Side-chain replacements in a nanobody against a Paracoccus META domain-containing protein

The target is a META domain-containing protein from Paracoccus, or possibly one domain of it: MTLTRTLAALAAAAALAACQDAGERSVAMLRPGSSFTVARIDGAPAPAGVTFEVGEGSRVTGRAPCNRYSGQLTESGGAMTVSGTVMTRMACGEADRMMAETRFGIALGSVTAARRTGEGIALTDPEGRERLGLVPAGGQ

The starting binder is a nanobody, numbered sequentially rather than by an antibody scheme: EVQLVESGGGLVQPGRSLTLSCAASGFSVEFGISGWYRQAPGKQRELVAAINIRKTAYADSVKGRFTISRDNAKNSIYLQMNSLRPEDTALYYCAAQRYDEWKWYWGQGTQVTVSS

This is the structural model for those sequences.
């Protein structure tokens, strides 16, 4: 009985979060013309200059910690993906940026949803964990 | 078929050393980025070491104790773990980016347990 109530409470909390995040509207949070700074990667501060920009046709471009990248944002069955990712192949000159770029690349490939936060948008994995923390460019 | 296979995990005493191996097949690890992640019980996966064509990098918690390396002839990535501590206990995963596409592949993981 207690375990059943706990599981039901977790399911109810997940449903409420999905309603707040407008889960089937992830692309509406990430409309063409949207520009973001990546403030966090897996909960830790991202290096300065990491960006996530959405262009025409929901093409994603930006700066990773060491390289520039592009990919395609799609949404199907209530899940978003960033796929077809292409990245420049420059070697990182700094170890901390190399670590951050490795985390960024894996995080970007893992996201399935967007959720609004107090400071912007969190891109989350299937377990609902924040993988990338986005803040609108220009602070609006 | 693309595959990463980790090996070398086990039970070791604190202060001892262990070498993890990650054999890749179906693509070359030489020019991409590869790394070792670990996940301790109840924690998120964390990147502990990364290697690309020119450099290696480490999390602060393992600097000076762990060394990542690559053997291009064997198409393998290694993690030498020295001065092991109980807090290094985790499931260790190899991850590699295929050079000719930007896609990450993972191994199944190998358990490392550091205990008296």
């Amino acid at each position: 009985m207690t375990l059943t109530r706990t599981l039901a409470a977790l399911a109810a909390a997940a449903a409420l979060a999905a309603c707040q995040d407008a889960g089937e509207r992830s692309v509406a949070m990430l409309r063409p013309g949207s520009s973001f700074t990546v403030a966090r990667i897996d909960g830790a501060p991202a290096p300065a200059g990491v960006t996530f920009e959405v262009g025409e046709g929901s093409r994603v471009t930006g700066r990773a910690p060491c390289n520039r990248y592009s990919g395609q944002l799609t949404e199907s069955g209530g899940a978003m993906t960033v796929s077809g990712t292409v990245m420049t192949r420059m070697a990182c000159g700094e170890a901390d940026r190399m670590m951050a770029e490795t985390r960024f690349g894996i995080a970007l490939g893992s996201v399935t949803a967007a959720r609004r936060t107090g400071e912007g948008i969190a891109l989350t994995d299937p377990e609902g964990r924040e993988r990338l923390g986005l803040v609108p460019a220009g602070g609006q | 078929e693309v595959q990463l296979v980790e090996s070398g995990g086990g039970l070791v005493q604190p202060g001892r050393s262990l070498t993890l191996s990650c054999a890749a097949s179906g693509f070359s690890v030489e020019f991409g980025i590869s790394g070792w992640y670990r996940q301790a019980p109840g924690k998120q996966r964390e990147l502990v070491a990364a290697i690309n064509i020119r450099k290696t990098a480490y999390a602060d918690s393992v600097k000076g104790r762990f060394t990542i390396s690559r053997d291009n002839a064997k198409n393998s990535i290694y993690l030498q773990m020295n001065s092991l501590r109980p807090e290094d206990t985790a499931l260790y995963y190899c991850a590699a980016q295929r050079y000719d596409e930007w896609k990450w592949y993972w191994g199944q993981g190998t358990q490392v347990t550091v205990s008296s």

All structures, and the effect of every replacement, are inferred by computation rather than measured.

Predicted binding strength for the W102P variant is lower than for the starting design. Trp102, in the binder's CDR3, lies against target Thr85, Met87, Gly105 and Leu108, whereas proline reaches only Thr85. Its small ring probably covers too little of this largely nonpolar patch, and tryptophan stays.

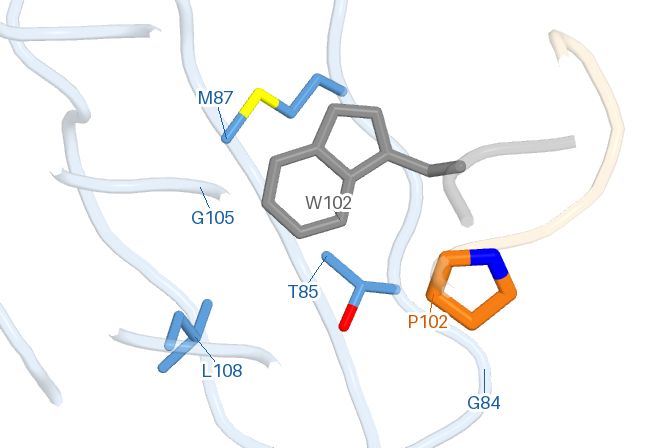
W102P is shown near target Thr85, Met87, Gly105 and Leu108, with the old side chain gray, the new one orange and target residues blue. Dashes in these pictures mark polar contacts in a single prediction; the text counts only contacts that most of the models share.

For Y99R, also in CDR3, the predicted outcome is essentially no change in affinity. Tyr99 rests against target Arg89 and forms a backbone hydrogen bond with it. Arginine gives up these contacts and brings two positive charges close together, so the contacts do not explain why it is tolerated. It is not adopted.

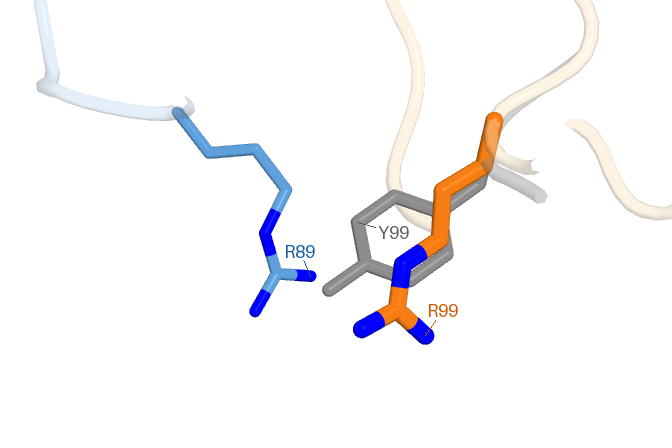
Y99R is shown beside target Arg89.

What A57D+W102I produces in the prediction is far weaker binding. Ala57 in CDR2 ordinarily meets target Ala95, Met98 and Met99, but this variant cannot be placed reliably on the target. A charge against that nonpolar helix surface, the loss of the broad ring at binder position 102, or both could be responsible. Neither replacement is kept.

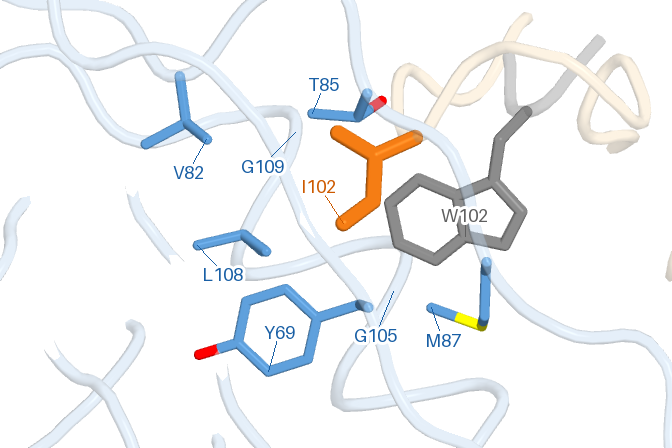
W102I is shown with target residues including Thr85, Met87, Gly105 and Leu108.

Modelled binding for the W104F variant seems level with the starting design, still the best design so far. The smaller CDR3 ring loses target Thr102 but holds on to Gly105 and Ile106, which apparently suffices. Trp104 is retained.

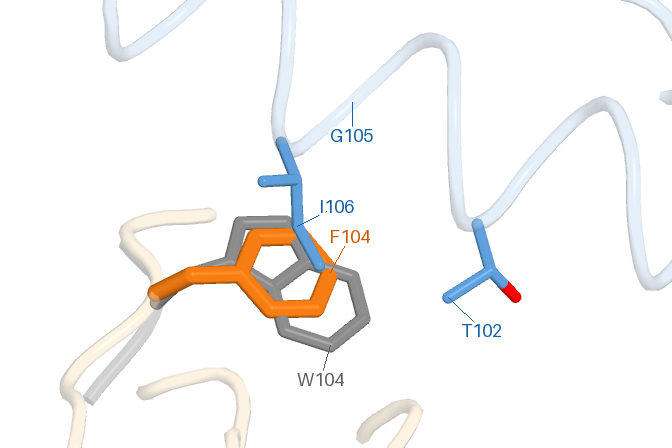
W104F is shown with target Thr102, Gly105 and Ile106.

For W102F, the prediction is about the same affinity. Of tryptophan's target partners, phenylalanine keeps only Met87. The contrast with proline suggests that an aromatic ring, or a less constrained backbone, suits this position. The starting design stands.

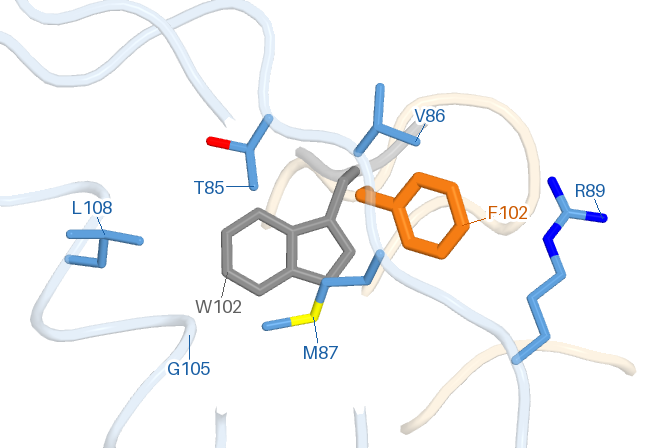
W102F is shown with target residues including Thr85, Met87, Gly105 and Leu108.

I33T+W102F produces tighter predicted binding and becomes the best design so far. In CDR1, Ile33 only grazes target Thr102, and the smaller, polar threonine grazes Met98 and Thr102. Binder Phe102 now lies against target Thr85, Met87 and Gly105. In CDR2, Arg54 gains a hydrogen bond to the target backbone at Ala91 and Lys55 meets target Glu94, while Ala57 loses Met98. Since W102F alone is neutral, Thr33 appears to make the difference, at least alongside Phe102, perhaps by letting the loops settle differently.

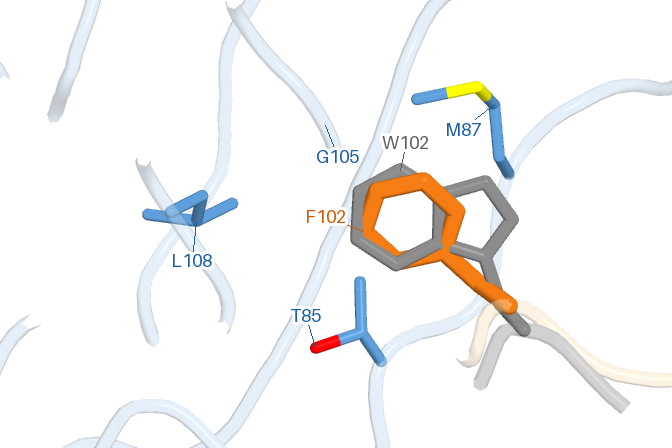
W102F, from the I33T+W102F variant, is shown with target Thr85, Met87, Gly105 and Leu108.

Computed binding strength for the A50F variant is far lower than for the best design so far. Ala50 in CDR2 sits just within reach of target Met98, Met99 and Thr102. With phenylalanine no dependable arrangement of the complex emerges, probably because the ring has no room, and alanine stays.

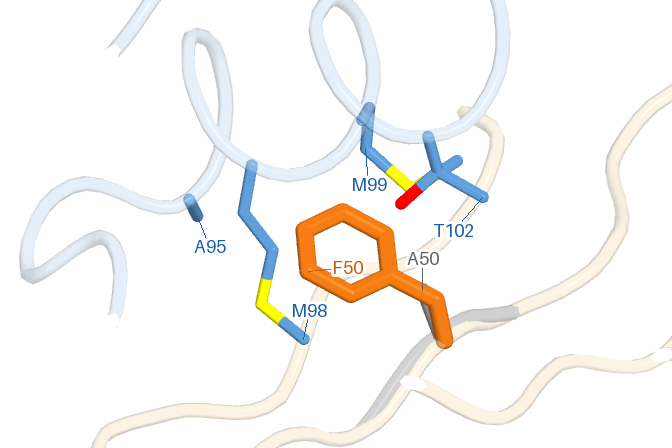
A50F is laid onto the earlier design's pose, beside target Ala95, Met98, Met99 and Thr102.

For A57F, the predicted outcome is a large loss of affinity. Binder Ala57 fits against target Ala95 and Met99, while the variant's position on the target is uncertain. Phenylalanine is nonpolar like this surface, so its bulk is the likely problem. It is discarded.

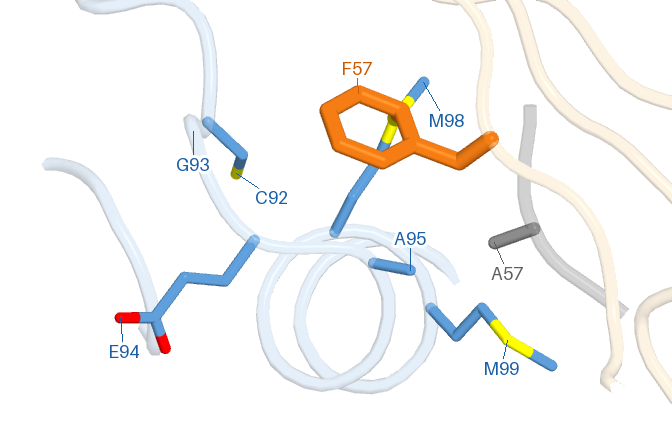
A57F is shown with target residues including Ala95, Met98 and Met99.

Y58Q, in CDR2, leaves modelled binding essentially unaltered and is not carried forward. Both side chains merely brush target Met99. Elsewhere, binder Ala50 and Ala57 gain contact with the target helix, Arg54 loses its hydrogen bond, Lys55 loses target Gly93 and Glu94, and binder Asp60 nears the like-charged target Asp96. These shifts may cancel.

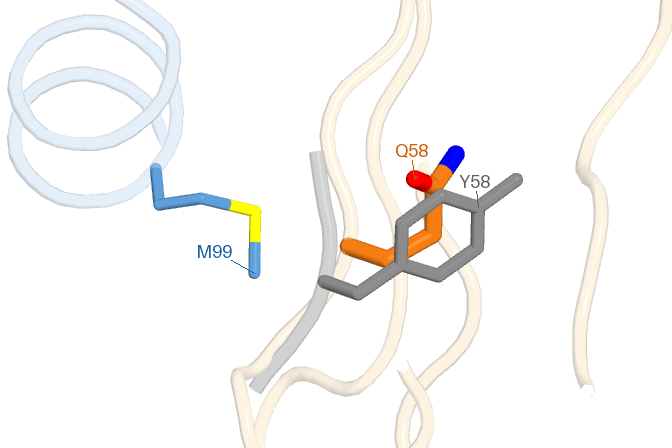
Y58Q is shown beside target Met99.

Binding of the A50R variant is predicted to be much weaker than that of the best design so far. Alanine's light contact with target Met98, Met99 and Thr102 gives way to a complex that cannot be modelled with confidence. As with phenylalanine, crowding is plausible, here perhaps worsened by burying a charge. Ala50 remains.

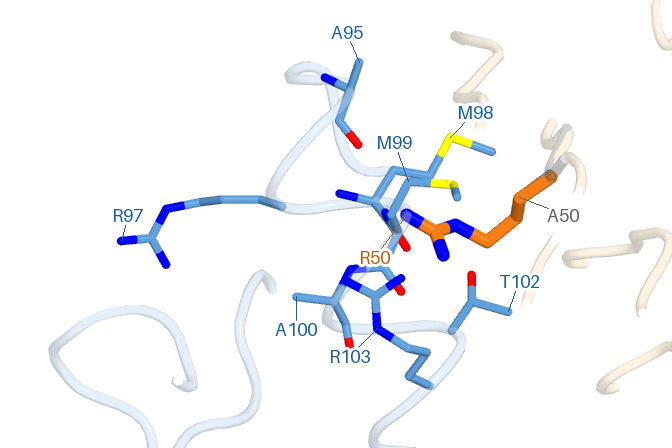
A50R is laid onto the earlier design's pose, near target residues including Met98, Met99 and Thr102.

For W104H, the computed outcome is no appreciable change in affinity. Histidine loses target Thr102 and Gly105 but keeps Ile106. New contacts from binder Thr33, Tyr37 and Asp100 to target Met98, Thr102 and Arg89, respectively, may compensate for the smaller ring. Tryptophan is kept.

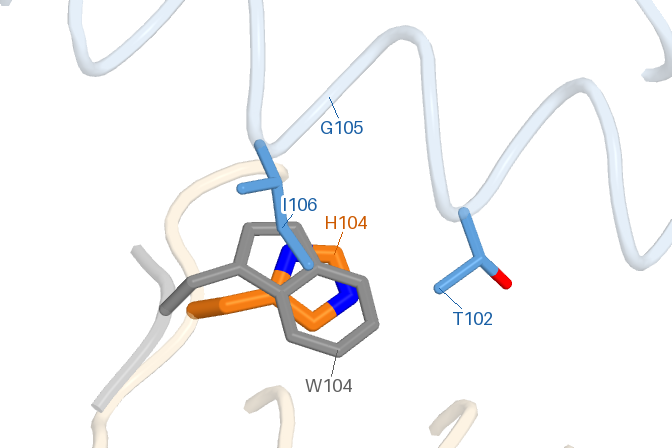
W104H is shown with target Thr102, Gly105 and Ile106.

What A59Y produces is weaker predicted binding, and it is dropped. At this CDR2 position, alanine and tyrosine alike only skim target Met99, so the contacts leave the loss unexplained.

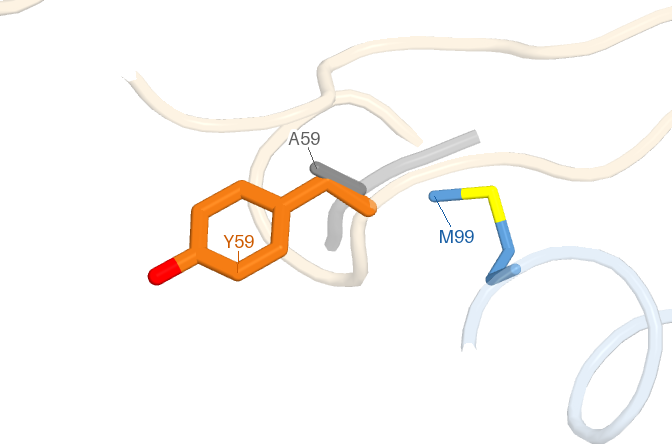
A59Y is shown beside target Met99.

Predicted binding strength for the E101T variant is higher than for the best design so far, and the replacement is carried forward. Glu101 in CDR3 has no consistent target partner, and threonine only just reaches target Thr85. Neighbouring Phe102 trades target Gly105 for Arg89 and binder Ala57 regains Met98, while Arg54 loses its hydrogen bond and Lys55 its contact with target Glu94. A shorter, uncharged residue may help the loop settle, although the contacts offer no clear cause.

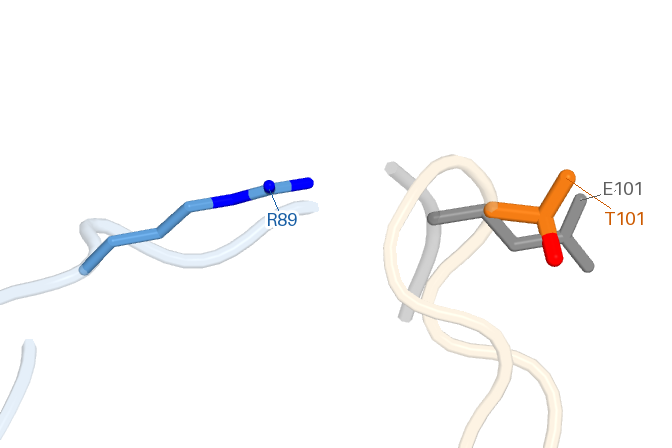
E101T is shown with target Arg89.

For K55I, the predicted outcome is a gain of affinity, and it too is kept. Lys55 makes only glancing contact with target Cys92, Gly93 and Met98, whereas isoleucine sits against Gly93, Glu94 and Met98. Binder Thr33 and Ala50 also close on Met98 as Ala57 leaves it, and binder Asn52 forms a hydrogen bond to the target backbone at Cys92. A branched, nonpolar side chain probably covers the methionine and adjacent loop better than a flexible, charged one.

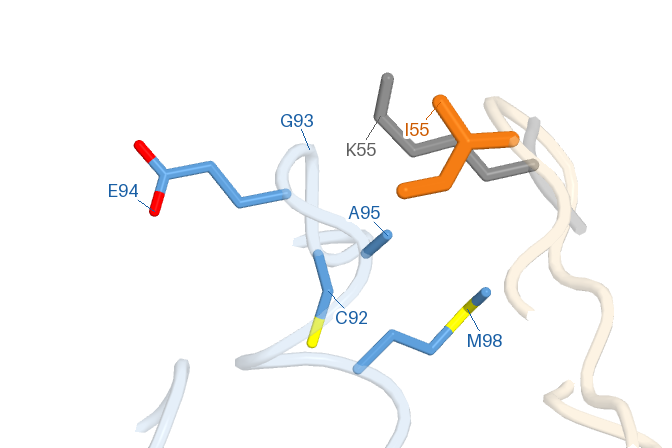
K55I is shown with target Cys92, Gly93, Glu94, Ala95 and Met98.

A50I produces far weaker modelled binding and is not adopted. Isoleucine extends alanine's contact with target Met98 to Met99 and Thr102, but binder Thr33 loses Met98 and framework Gln44 loses target Arg129. The extra bulk may prop the two proteins apart, outweighing the added local contact.

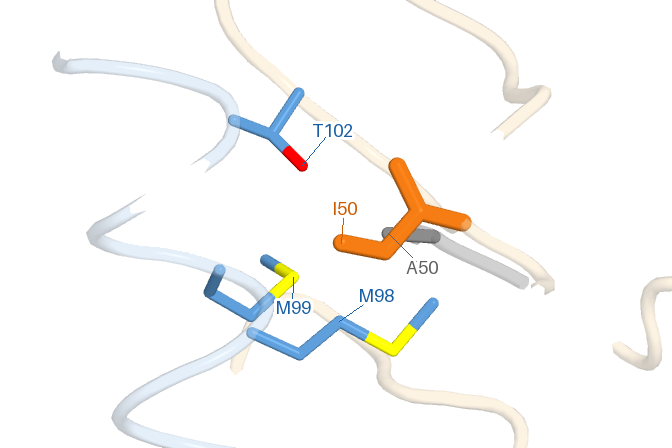
A50I is shown with target Met98, Met99 and Thr102.

The best design overall carries I33T+K55I+E101T+W102F. Its interface is modelled with confidence, and it is predicted to bind far better than the starting design.

Its sequence is: EVQLVESGGGLVQPGRSLTLSCAASGFSVEFGTSGWYRQAPGKQRELVAAINIRITAYADSVKGRFTISRDNAKNSIYLQMNSLRPEDTALYYCAAQRYDTFKWYWGQGTQVTVSS

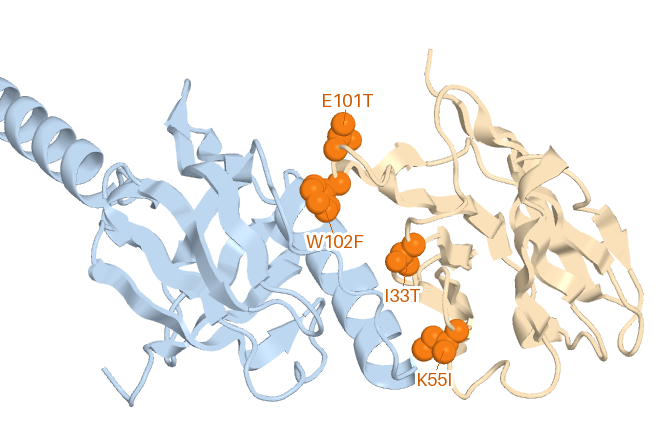
The final complex is shown with the target pale blue, the binder pale orange and the side chains that differ from the start as orange spheres.

The predictions favor a binder that fits closely, mostly through uncharged side chains, against the target's helical surface from Ala95 to Ile106. On the binder, a compact Thr33 and a nonpolar Ile55 join Ala50 and Asn52 around target Met98, while Asn52 and Arg54 hydrogen-bond to the backbone of the preceding target loop. Framework Leu47 covers target Met99, Thr102 and Arg103, and the binder's aromatic Tyr37, Trp104 and Trp106 gather at target Ile106, with smaller rings tolerated at position 104.

In CDR3, the predictions favor an aromatic ring at position 102 against target Met87, and threonine over glutamate at 101. Binder Tyr99 meets target Arg89, though arginine fares about as well there. The choices to avoid are proline at binder position 102, tyrosine at 59 and, above all, bulk at 50 and 57, where every variant with a residue larger than alanine is predicted to bind far more weakly.